Client: My target is a BolA family transcriptional regulator, and my binder is a nanobody.

The target sequence is: MIEFLEIRGMIQRLIPGARVEVSDMTGTGDHFEILVVSKAFEGKPLMEQHKMVFAALEDEMKDRIHAVKLKTKVK

The starting nanobody is: DVQLVESGGGLVQPGGSLRLSCAASGFTVSDYQMGWFRQAPGKEREFIGAILAGSGSTFYAISEKGRFTISRDNSKNTLYLQMNSLRPEDTAVYYCAKYPFDTIGAASFVDYWGQGTLVTVSS

Predicted complex (target, then binder):
């Protein structure tokens, strides 16, 4: 089971200063809803914002994270 | 109109290989997470694997690791599933799936399914 702090740390490494809120959608530790708030998203289409976050998570998605629903905001 | 059309299914002997195709229209295949699922008779639809928008990194169900490979050809707007070392338990209808850009993994997140292509593995 991956901890919420690990998910937050992976995102913040590639998107420094991002606010990250994580919920476990199913209680199984592998299905997550994730909110990421960062000024790094300013001026970017929503699709590009989501690609940035998925890139931060892709290594862990191979092993420990099996389903993700994202939300992104500038502030 | 979003449309997904699977092809390449058929009858194959155990140990054989097949390559399934999913021709996409109405959207650019590299802009969305895409996936493959299968459904054997009397069973629930089972996740095989997925490919990320943009980067094209691939993820697989543990049971399928090493035998199945997902790829895409952006110039043909087509997703592929290469299946090797096929076994009778791989007999199923195989479905291509499109996710919206904010989700991946679960079948409940899929917004469009193909019609499926039947793969039968039997001697």
């Amino acid at each position: 089971m991956i901890e919420f702090l690990e998910i937050r740390g992976m995102i913040q490494r590639l998107i420094p200063g991002a606010r990250v809120e994580v919920s476990d959608m199913t209680g199984t530790g592998d299905h997550f809803e994730i909110l990421v708030v960062s000024k790094a998203f300013e001026g970017k289409p929503l699709m590009e914002q989501h690609k940035m976050v998925f890139a931060a998570l892709e290594d862990e998605m191979k092993d420990r994270i099996h389903a993700v629903k994202l939300k992104t905001k500038v502030k | 109109d979003v449309q997904l059309v699977e092809s390449g299914g058929g009858l194959v002997q155990p140990g054989g290989s097949l390559r399934l195709s999913c021709a996409a229209s109405g959207f650019t295949v590299s802009d969305y997470q895409m996936g493959w699922f299968r459904q054997a008779p009397g069973k629930e639809r089972e996740f095989i694997g997925a490919i990320l928008a943009g980067s094209g990194s691939t993820f697989y169900a543990i049971s399928e690791k090493g035998r199945f490979t997902i790829s895409r050809d952006n110039s043909k707007n087509t997703l592929y599933l290469q299946m090797n070392s096929l076994r009778p338990e791989d007999t199923a209808v195989y479905y291509c799936a499109k996710y919206p850009f904010d989700t991946i993994g679960a079948a409940s997140f899929v917004d469009y399914w193909g019609q499926g292509t039947l793969v039968t593995v039997s001697s």

What is the site like?

Consultant: It has a helical side, with the target's Met47, His50, Phe54 and Glu58, and a strand running from Ala67 to Leu70. The nanobody's CDR1 and CDR2 loops meet the helical side, while CDR3 also reaches the strand. Numbering is sequential along each chain, with no antibody scheme. All structures and binding outcomes here are computational estimates, not measurements.

Client: Taking that nanobody as the parent sequence, what does Phe59 to Leu in CDR2 do?

Consultant: Predicted binding is unchanged, so the parent stays. Leucine keeps the ring's contacts with the target's Met61 and Lys62 but loses Glu58, suggesting that a smaller hydrophobic group suffices.

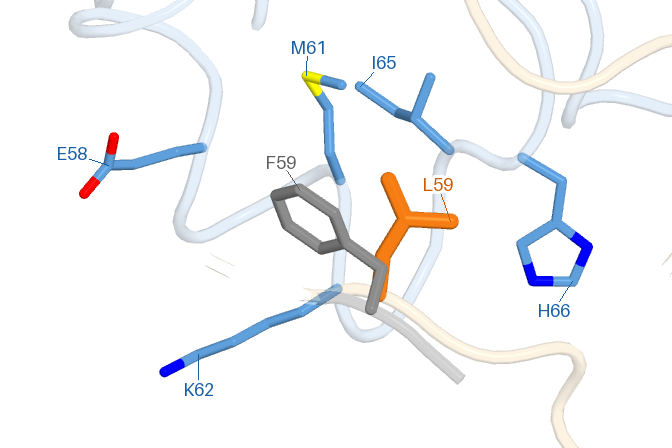
Phe59 to Leu, with the old side chain gray, the new one orange, and target residues including Glu58, Met61 and Lys62 blue. These views use one predicted model apiece and draw its polar contacts as dashes; some don't hold up in repeat predictions, and the text doesn't count them.

Client: And Asp102 to Ser, in CDR3?

Consultant: This mutant ranks higher and becomes the parent sequence. The backbone hydrogen bond to the target's Leu70 survives, contact with its His50 goes, and the binder's Ile104 gains contact with target Phe54. A small, neutral residue may let the loop settle better.

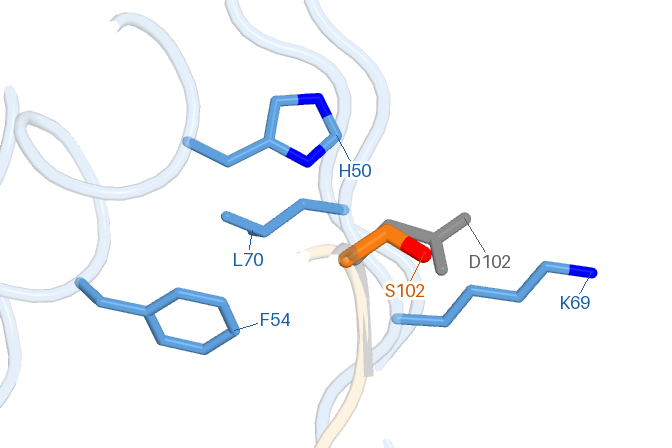
Asp102 to Ser beside the target's His50, Phe54, Lys69 and Leu70.

Client: What about Ser102 to Tyr together with Val110 to Ala?

Consultant: Predicted binding is reduced, and neither swap is kept. Tyrosine retains the backbone bond and leans on the target's His50, but the binder's Ile104 loses target Phe54. Position 110, also in CDR3, has no consistent contact either way. The bulky ring may displace the loop, though the two effects cannot be separated.

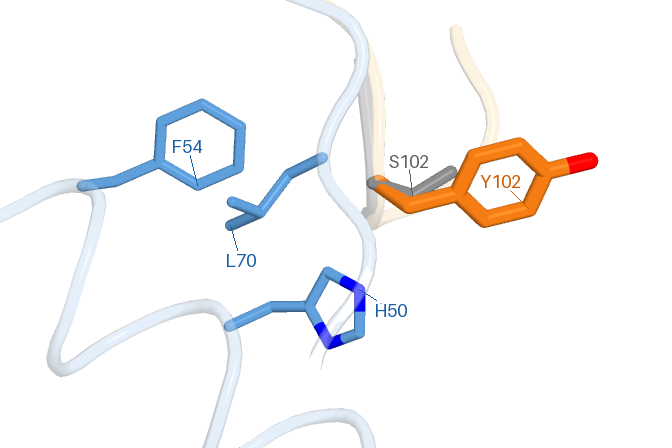
Ser102 to Tyr with the target's His50, Phe54 and Leu70.

Client: How does Thr103 to Ala fare?

Consultant: It is a better predicted binder, and Ala103 joins Ser102 in the parent sequence. Both threonine and alanine rest against the target's Lys69, so the contacts alone don't explain the gain.

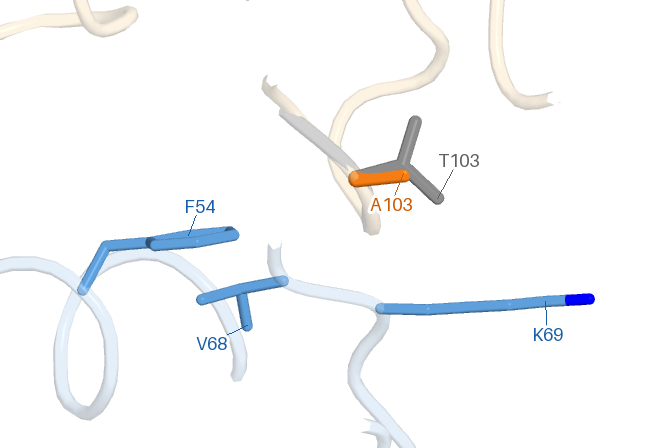
Thr103 to Ala near the target's Phe54, Val68 and Lys69.

Client: And Ala103 to Ser?

Consultant: That ranks lower, so alanine stays. Contact with the target's Lys69 persists. Serine and threonine both carry a hydroxyl, which may give up water here without finding a hydrogen-bond partner.

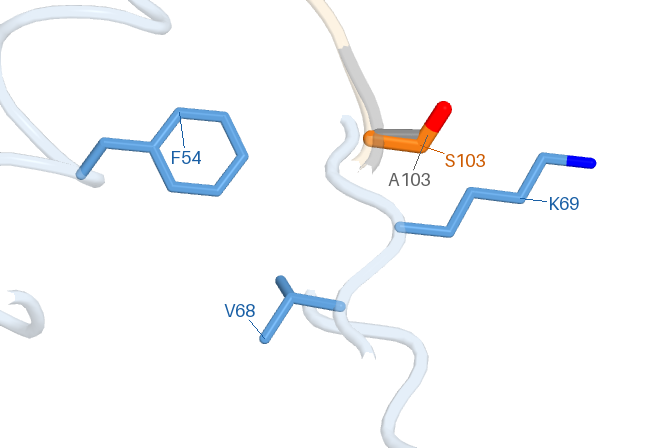
Ala103 to Ser near the target's Phe54, Val68 and Lys69.

Client: Back in CDR2, what does Ser57 to Arg do?

Consultant: Predicted binding is about the same, and serine is retained. Arginine still lies against the target's Glu58, replacing a hydrogen bond to it with salt bridges to Glu58 and Asp59. The cost of desolvating and ordering a long, charged side chain may cancel that attraction.

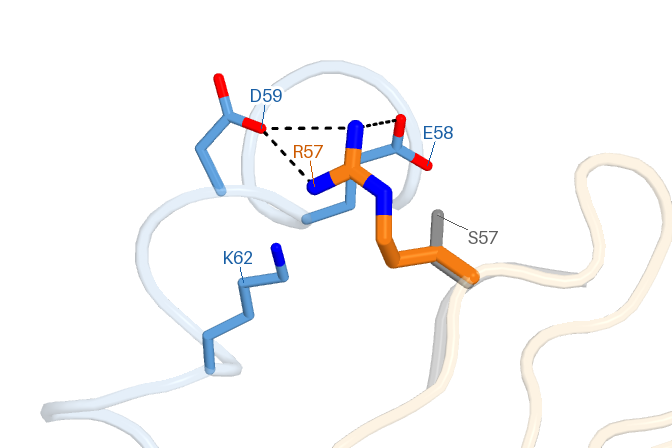
Ser57 to Arg with the target's Glu58, Asp59 and Lys62.

Client: What about Tyr32 to Phe, in CDR1?

Consultant: The mutant ranks level with the parent, which stays. Tyrosine only grazes the target's Met47, and phenylalanine makes no lasting contact, so the hydroxyl appears to contribute little.

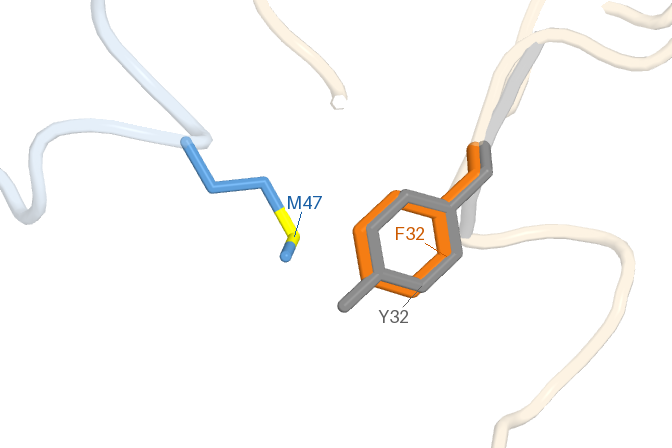
Tyr32 to Phe near the target's Met47.

Client: And Thr58 to Ala, in CDR2?

Consultant: Predicted binding is unchanged, so threonine remains. Either residue just brushes the target's Lys62. The binder's Ile104 loses contact with target Met61, at no evident cost.

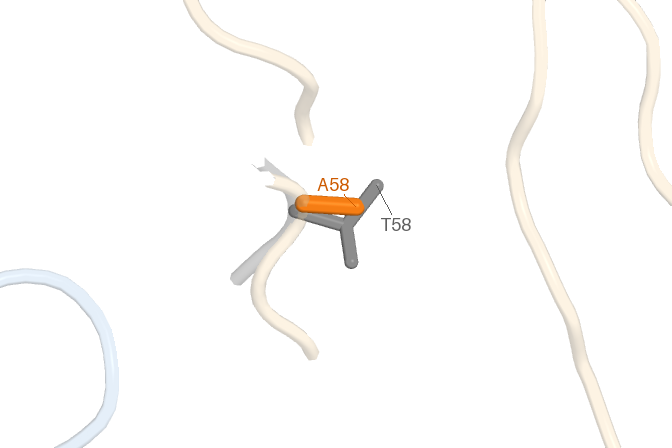
Thr58 to Ala, with no target residue near enough to draw.

Client: What of Thr58 to Gln?

Consultant: It ranks about the same and is not carried forward. The longer side chain still only skims the target's Lys62. With alanine and glutamine both tolerated, this position looks peripheral.

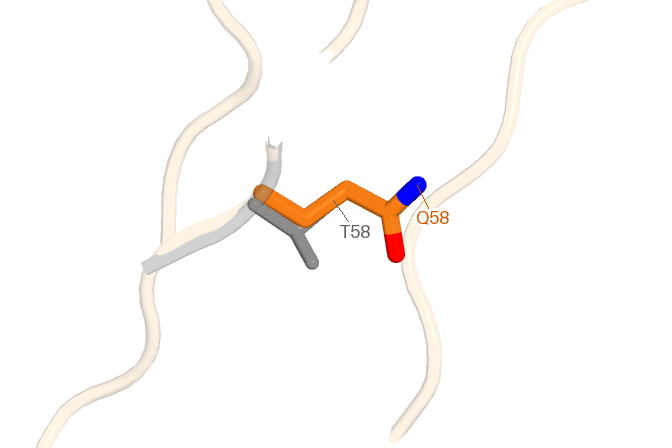
Thr58 to Gln, with no target residue within drawing range.

Client: Suppose we combine Ser102 to Asp with Ala106 to Gly, in CDR3?

Consultant: That gives a poorer predicted binder, and the parent stands. Aspartate keeps the backbone bond to the target's Leu70, touches its His50 and Lys69, and forms a salt bridge with that lysine. At 106, faint contacts shift from target His31 and Ala67 to His66 and Ala67. The binder's Ser55 also loses its hydrogen bond to target Glu58. The result fits the earlier preference for serine over aspartate, but glycine may share the blame.

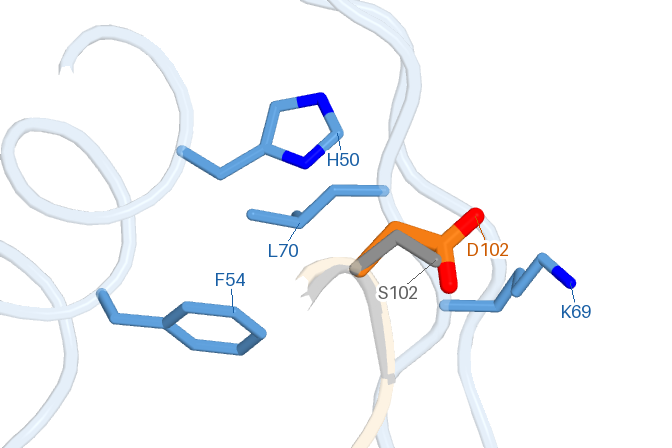
Ser102 to Asp beside the target's His50, Phe54, Lys69 and Leu70.

Client: What happens with Ala106 to Arg?

Consultant: Predicted binding is improved, and Arg106 enters the parent sequence. Where alanine hardly reaches the target's His31 and Ala67, arginine lies against both and hydrogen-bonds to His31. Its reach and polar tip seem to outweigh the contacts that the binder's Phe109 loses with target Ala67 and Val68.

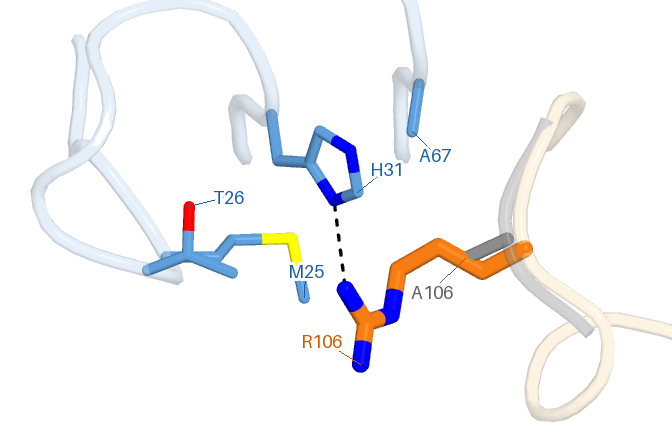
Ala106 to Arg among the target's Met25, Thr26, His31 and Ala67.

Client: And Phe109 to Asn, further along CDR3?

Consultant: This mutant ranks far lower, so phenylalanine stays. The ring sits against the target's Met25 and Lys69, whereas asparagine only grazes its strand from Ala67 to Lys69. The binder's Arg106 also loses its hydrogen bond to target His31. A small polar amide probably cannot replace that broad hydrophobic surface.

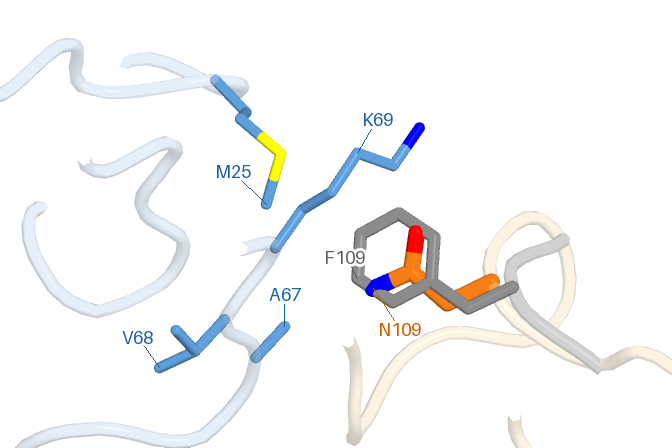
Phe109 to Asn with the target's Met25, Ala67, Val68 and Lys69.

Client: How about Phe101 to Tyr, in the same loop?

Consultant: Predicted binding holds steady, and the parent is kept. Both rings contact the target's Leu46, Met47 and His50, so the hydroxyl seems to add little. The binder's Leu52 loses contact with target Glu58 without a clear penalty.

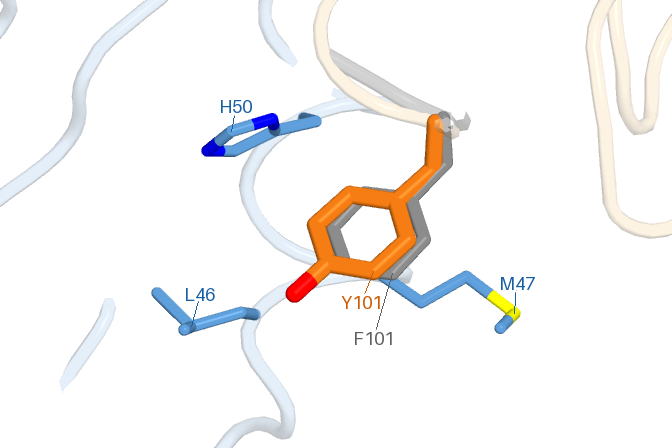
Phe101 to Tyr against the target's Leu46, Met47 and His50.

Client: What does Gly105 to Val do?

Consultant: It is predicted to weaken binding greatly and is dropped. Glycine lightly touches the target's His66 and Ala67. Valine presses on Ala67, while the binder's Arg106 loses its own contact there. The branched side chain may crowd its neighbour, or the loop may need a backbone shape that glycine adopts more easily.

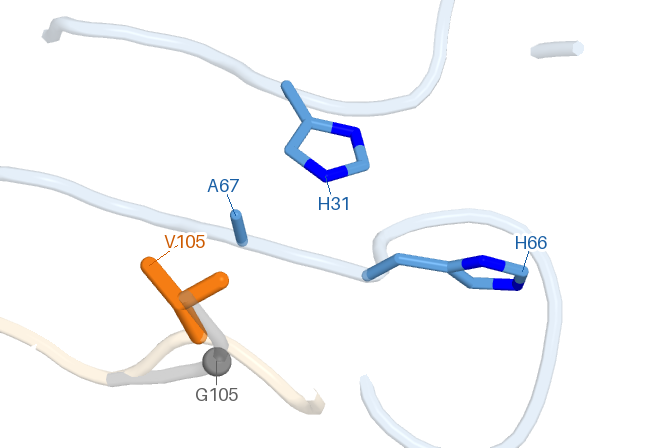
Gly105 to Val near the target's His31, His66 and Ala67.

Client: And Ala103 to Gln?

Consultant: Predicted binding is reduced, so alanine remains. Glutamine still meets the target's Lys69. The binder's Ala53 gains contact with target Lys51, but its Ile104 loses target Phe54. Alanine now outranks threonine, serine and glutamine, suggesting a preference for something small and nonpolar.

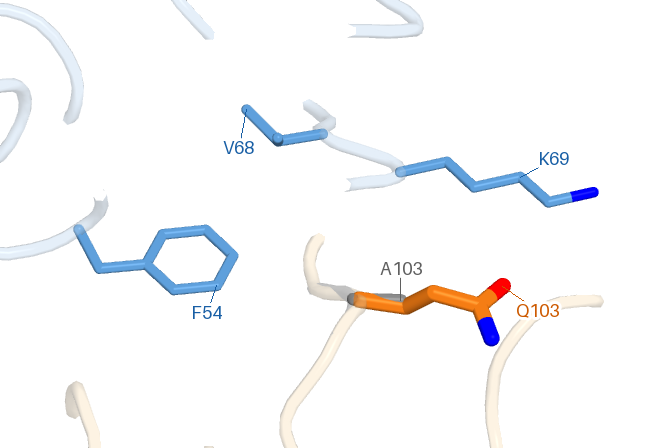
Ala103 to Gln near the target's Phe54, Val68 and Lys69.

Client: What about Phe101 to Ser along with Ile104 to Val?

Consultant: The pair is predicted to strengthen binding, and both enter the parent sequence. Ser101 gives up the ring's contact with the target's Leu46, keeps Met47, and hydrogen-bonds to His50. Val104 keeps target Phe54 and the backbone bond to Val68 but no longer reaches Met61. The binder's Ser102 now nestles against target His50 and Leu70, while its Ser57 loses the hydrogen bond to target Glu58. Smaller side chains may seat the loop more closely, but neither swap can be credited alone.

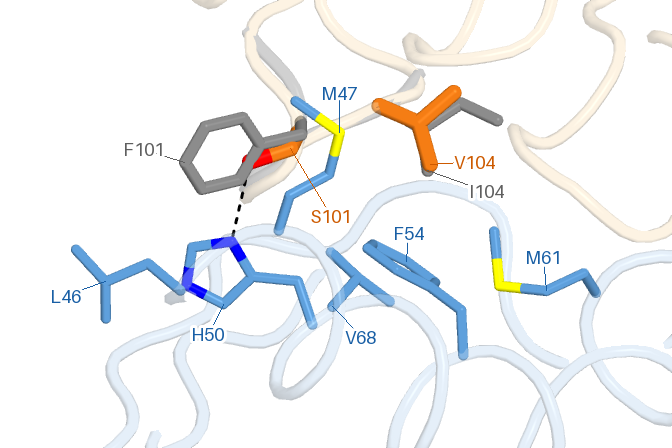
Phe101 to Ser and Ile104 to Val, with target residues including Met47, His50, Phe54 and Val68.

Client: How does Ser102 to Thr compare?

Consultant: It ranks about equally, so serine stays. Threonine keeps the target's His50 and the backbone bond to Leu70 but loses the packing against Leu70, while the binder's Ser101 gains packing against target His50. An extra methyl group seems tolerable.

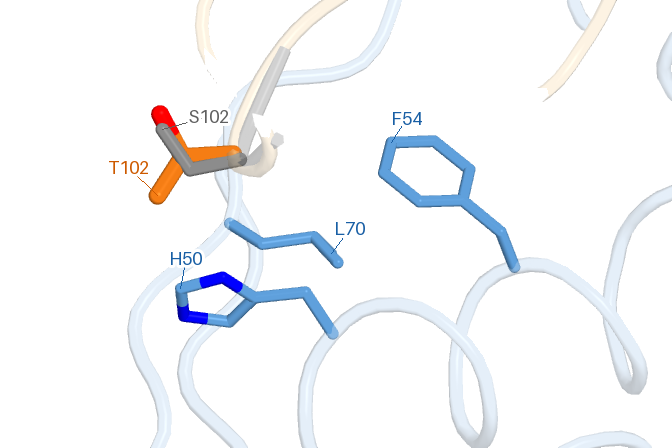
Ser102 to Thr beside the target's His50, Phe54 and Leu70.

Client: And Ser101 to Phe with Arg106 to Gly?

Consultant: That is a far poorer predicted binder, and neither swap is kept. Phenylalanine again covers the target's Leu46, Met47 and His50, but without the hydrogen bond to His50. Glycine loses arginine's contacts with target Met25 and His31, including the hydrogen bond, and only brushes Ala67. The binder's Ser102 loses its packing against target His50 and Leu70, although its Ser57 regains the bond to target Glu58. Removing arginine plausibly matters, given its earlier benefit, but its share is unknown.

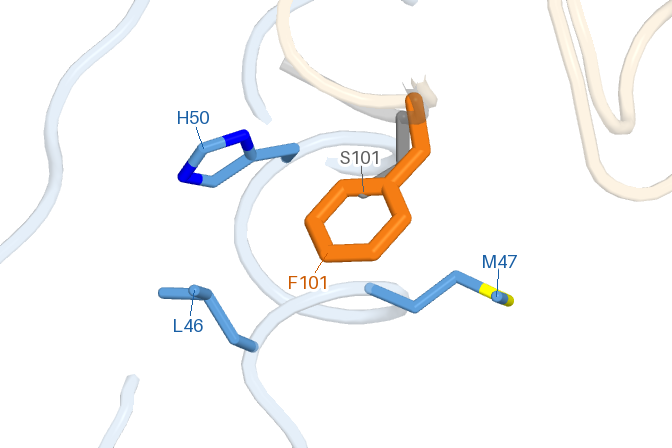
Ser101 to Phe against the target's Leu46, Met47 and His50.

Client: Which design comes out best overall?

Consultant: The one carrying Phe101 to Ser, Asp102 to Ser, Thr103 to Ala, Ile104 to Val and Ala106 to Arg, all in CDR3. It ranks far higher than the starting nanobody, and its interface is predicted with confidence.

Its sequence is: DVQLVESGGGLVQPGGSLRLSCAASGFTVSDYQMGWFRQAPGKEREFIGAILAGSGSTFYAISEKGRFTISRDNSKNTLYLQMNSLRPEDTAVYYCAKYPSSAVGRASFVDYWGQGTLVTVSS

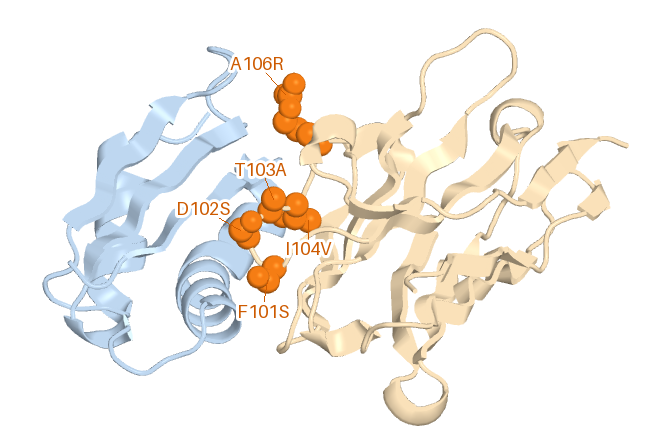
The whole final complex, with the target pale blue, the binder pale orange, and side chains that differ from the start as orange spheres.

Client: So what does this target want from a binder?

Consultant: The predictions favor a CDR3 that lies along the target's strand, with backbone hydrogen bonds from binder positions 102 and 104 to target Leu70 and Val68. Compact side chains suit that stretch: serine or threonine at 102, alanine at 103, and Ser101 with Val104 as a pair, facing target His50 and Phe54. Beyond it, they favor glycine at 105, arginine at 106 to reach target His31, and a hydrophobic ring at 109 against target Met25 and Lys69.

On the helical side, the binder's Asp31 pairs with target Lys51, its Gln33 and Leu52 cover target Phe54, and its Ser55 hydrogen-bonds to target Glu58, though no swap tests these. Phenylalanine or leucine serves at binder position 59, and the swaps at 32, 57 and 58 make little difference.

The predictions argue against valine at 105, asparagine at 109, polar side chains at 103, and aspartate or possibly a bulky ring at 102. Added salt bridges bring no predicted gain in these mutants, so the fit of CDR3 appears to matter more.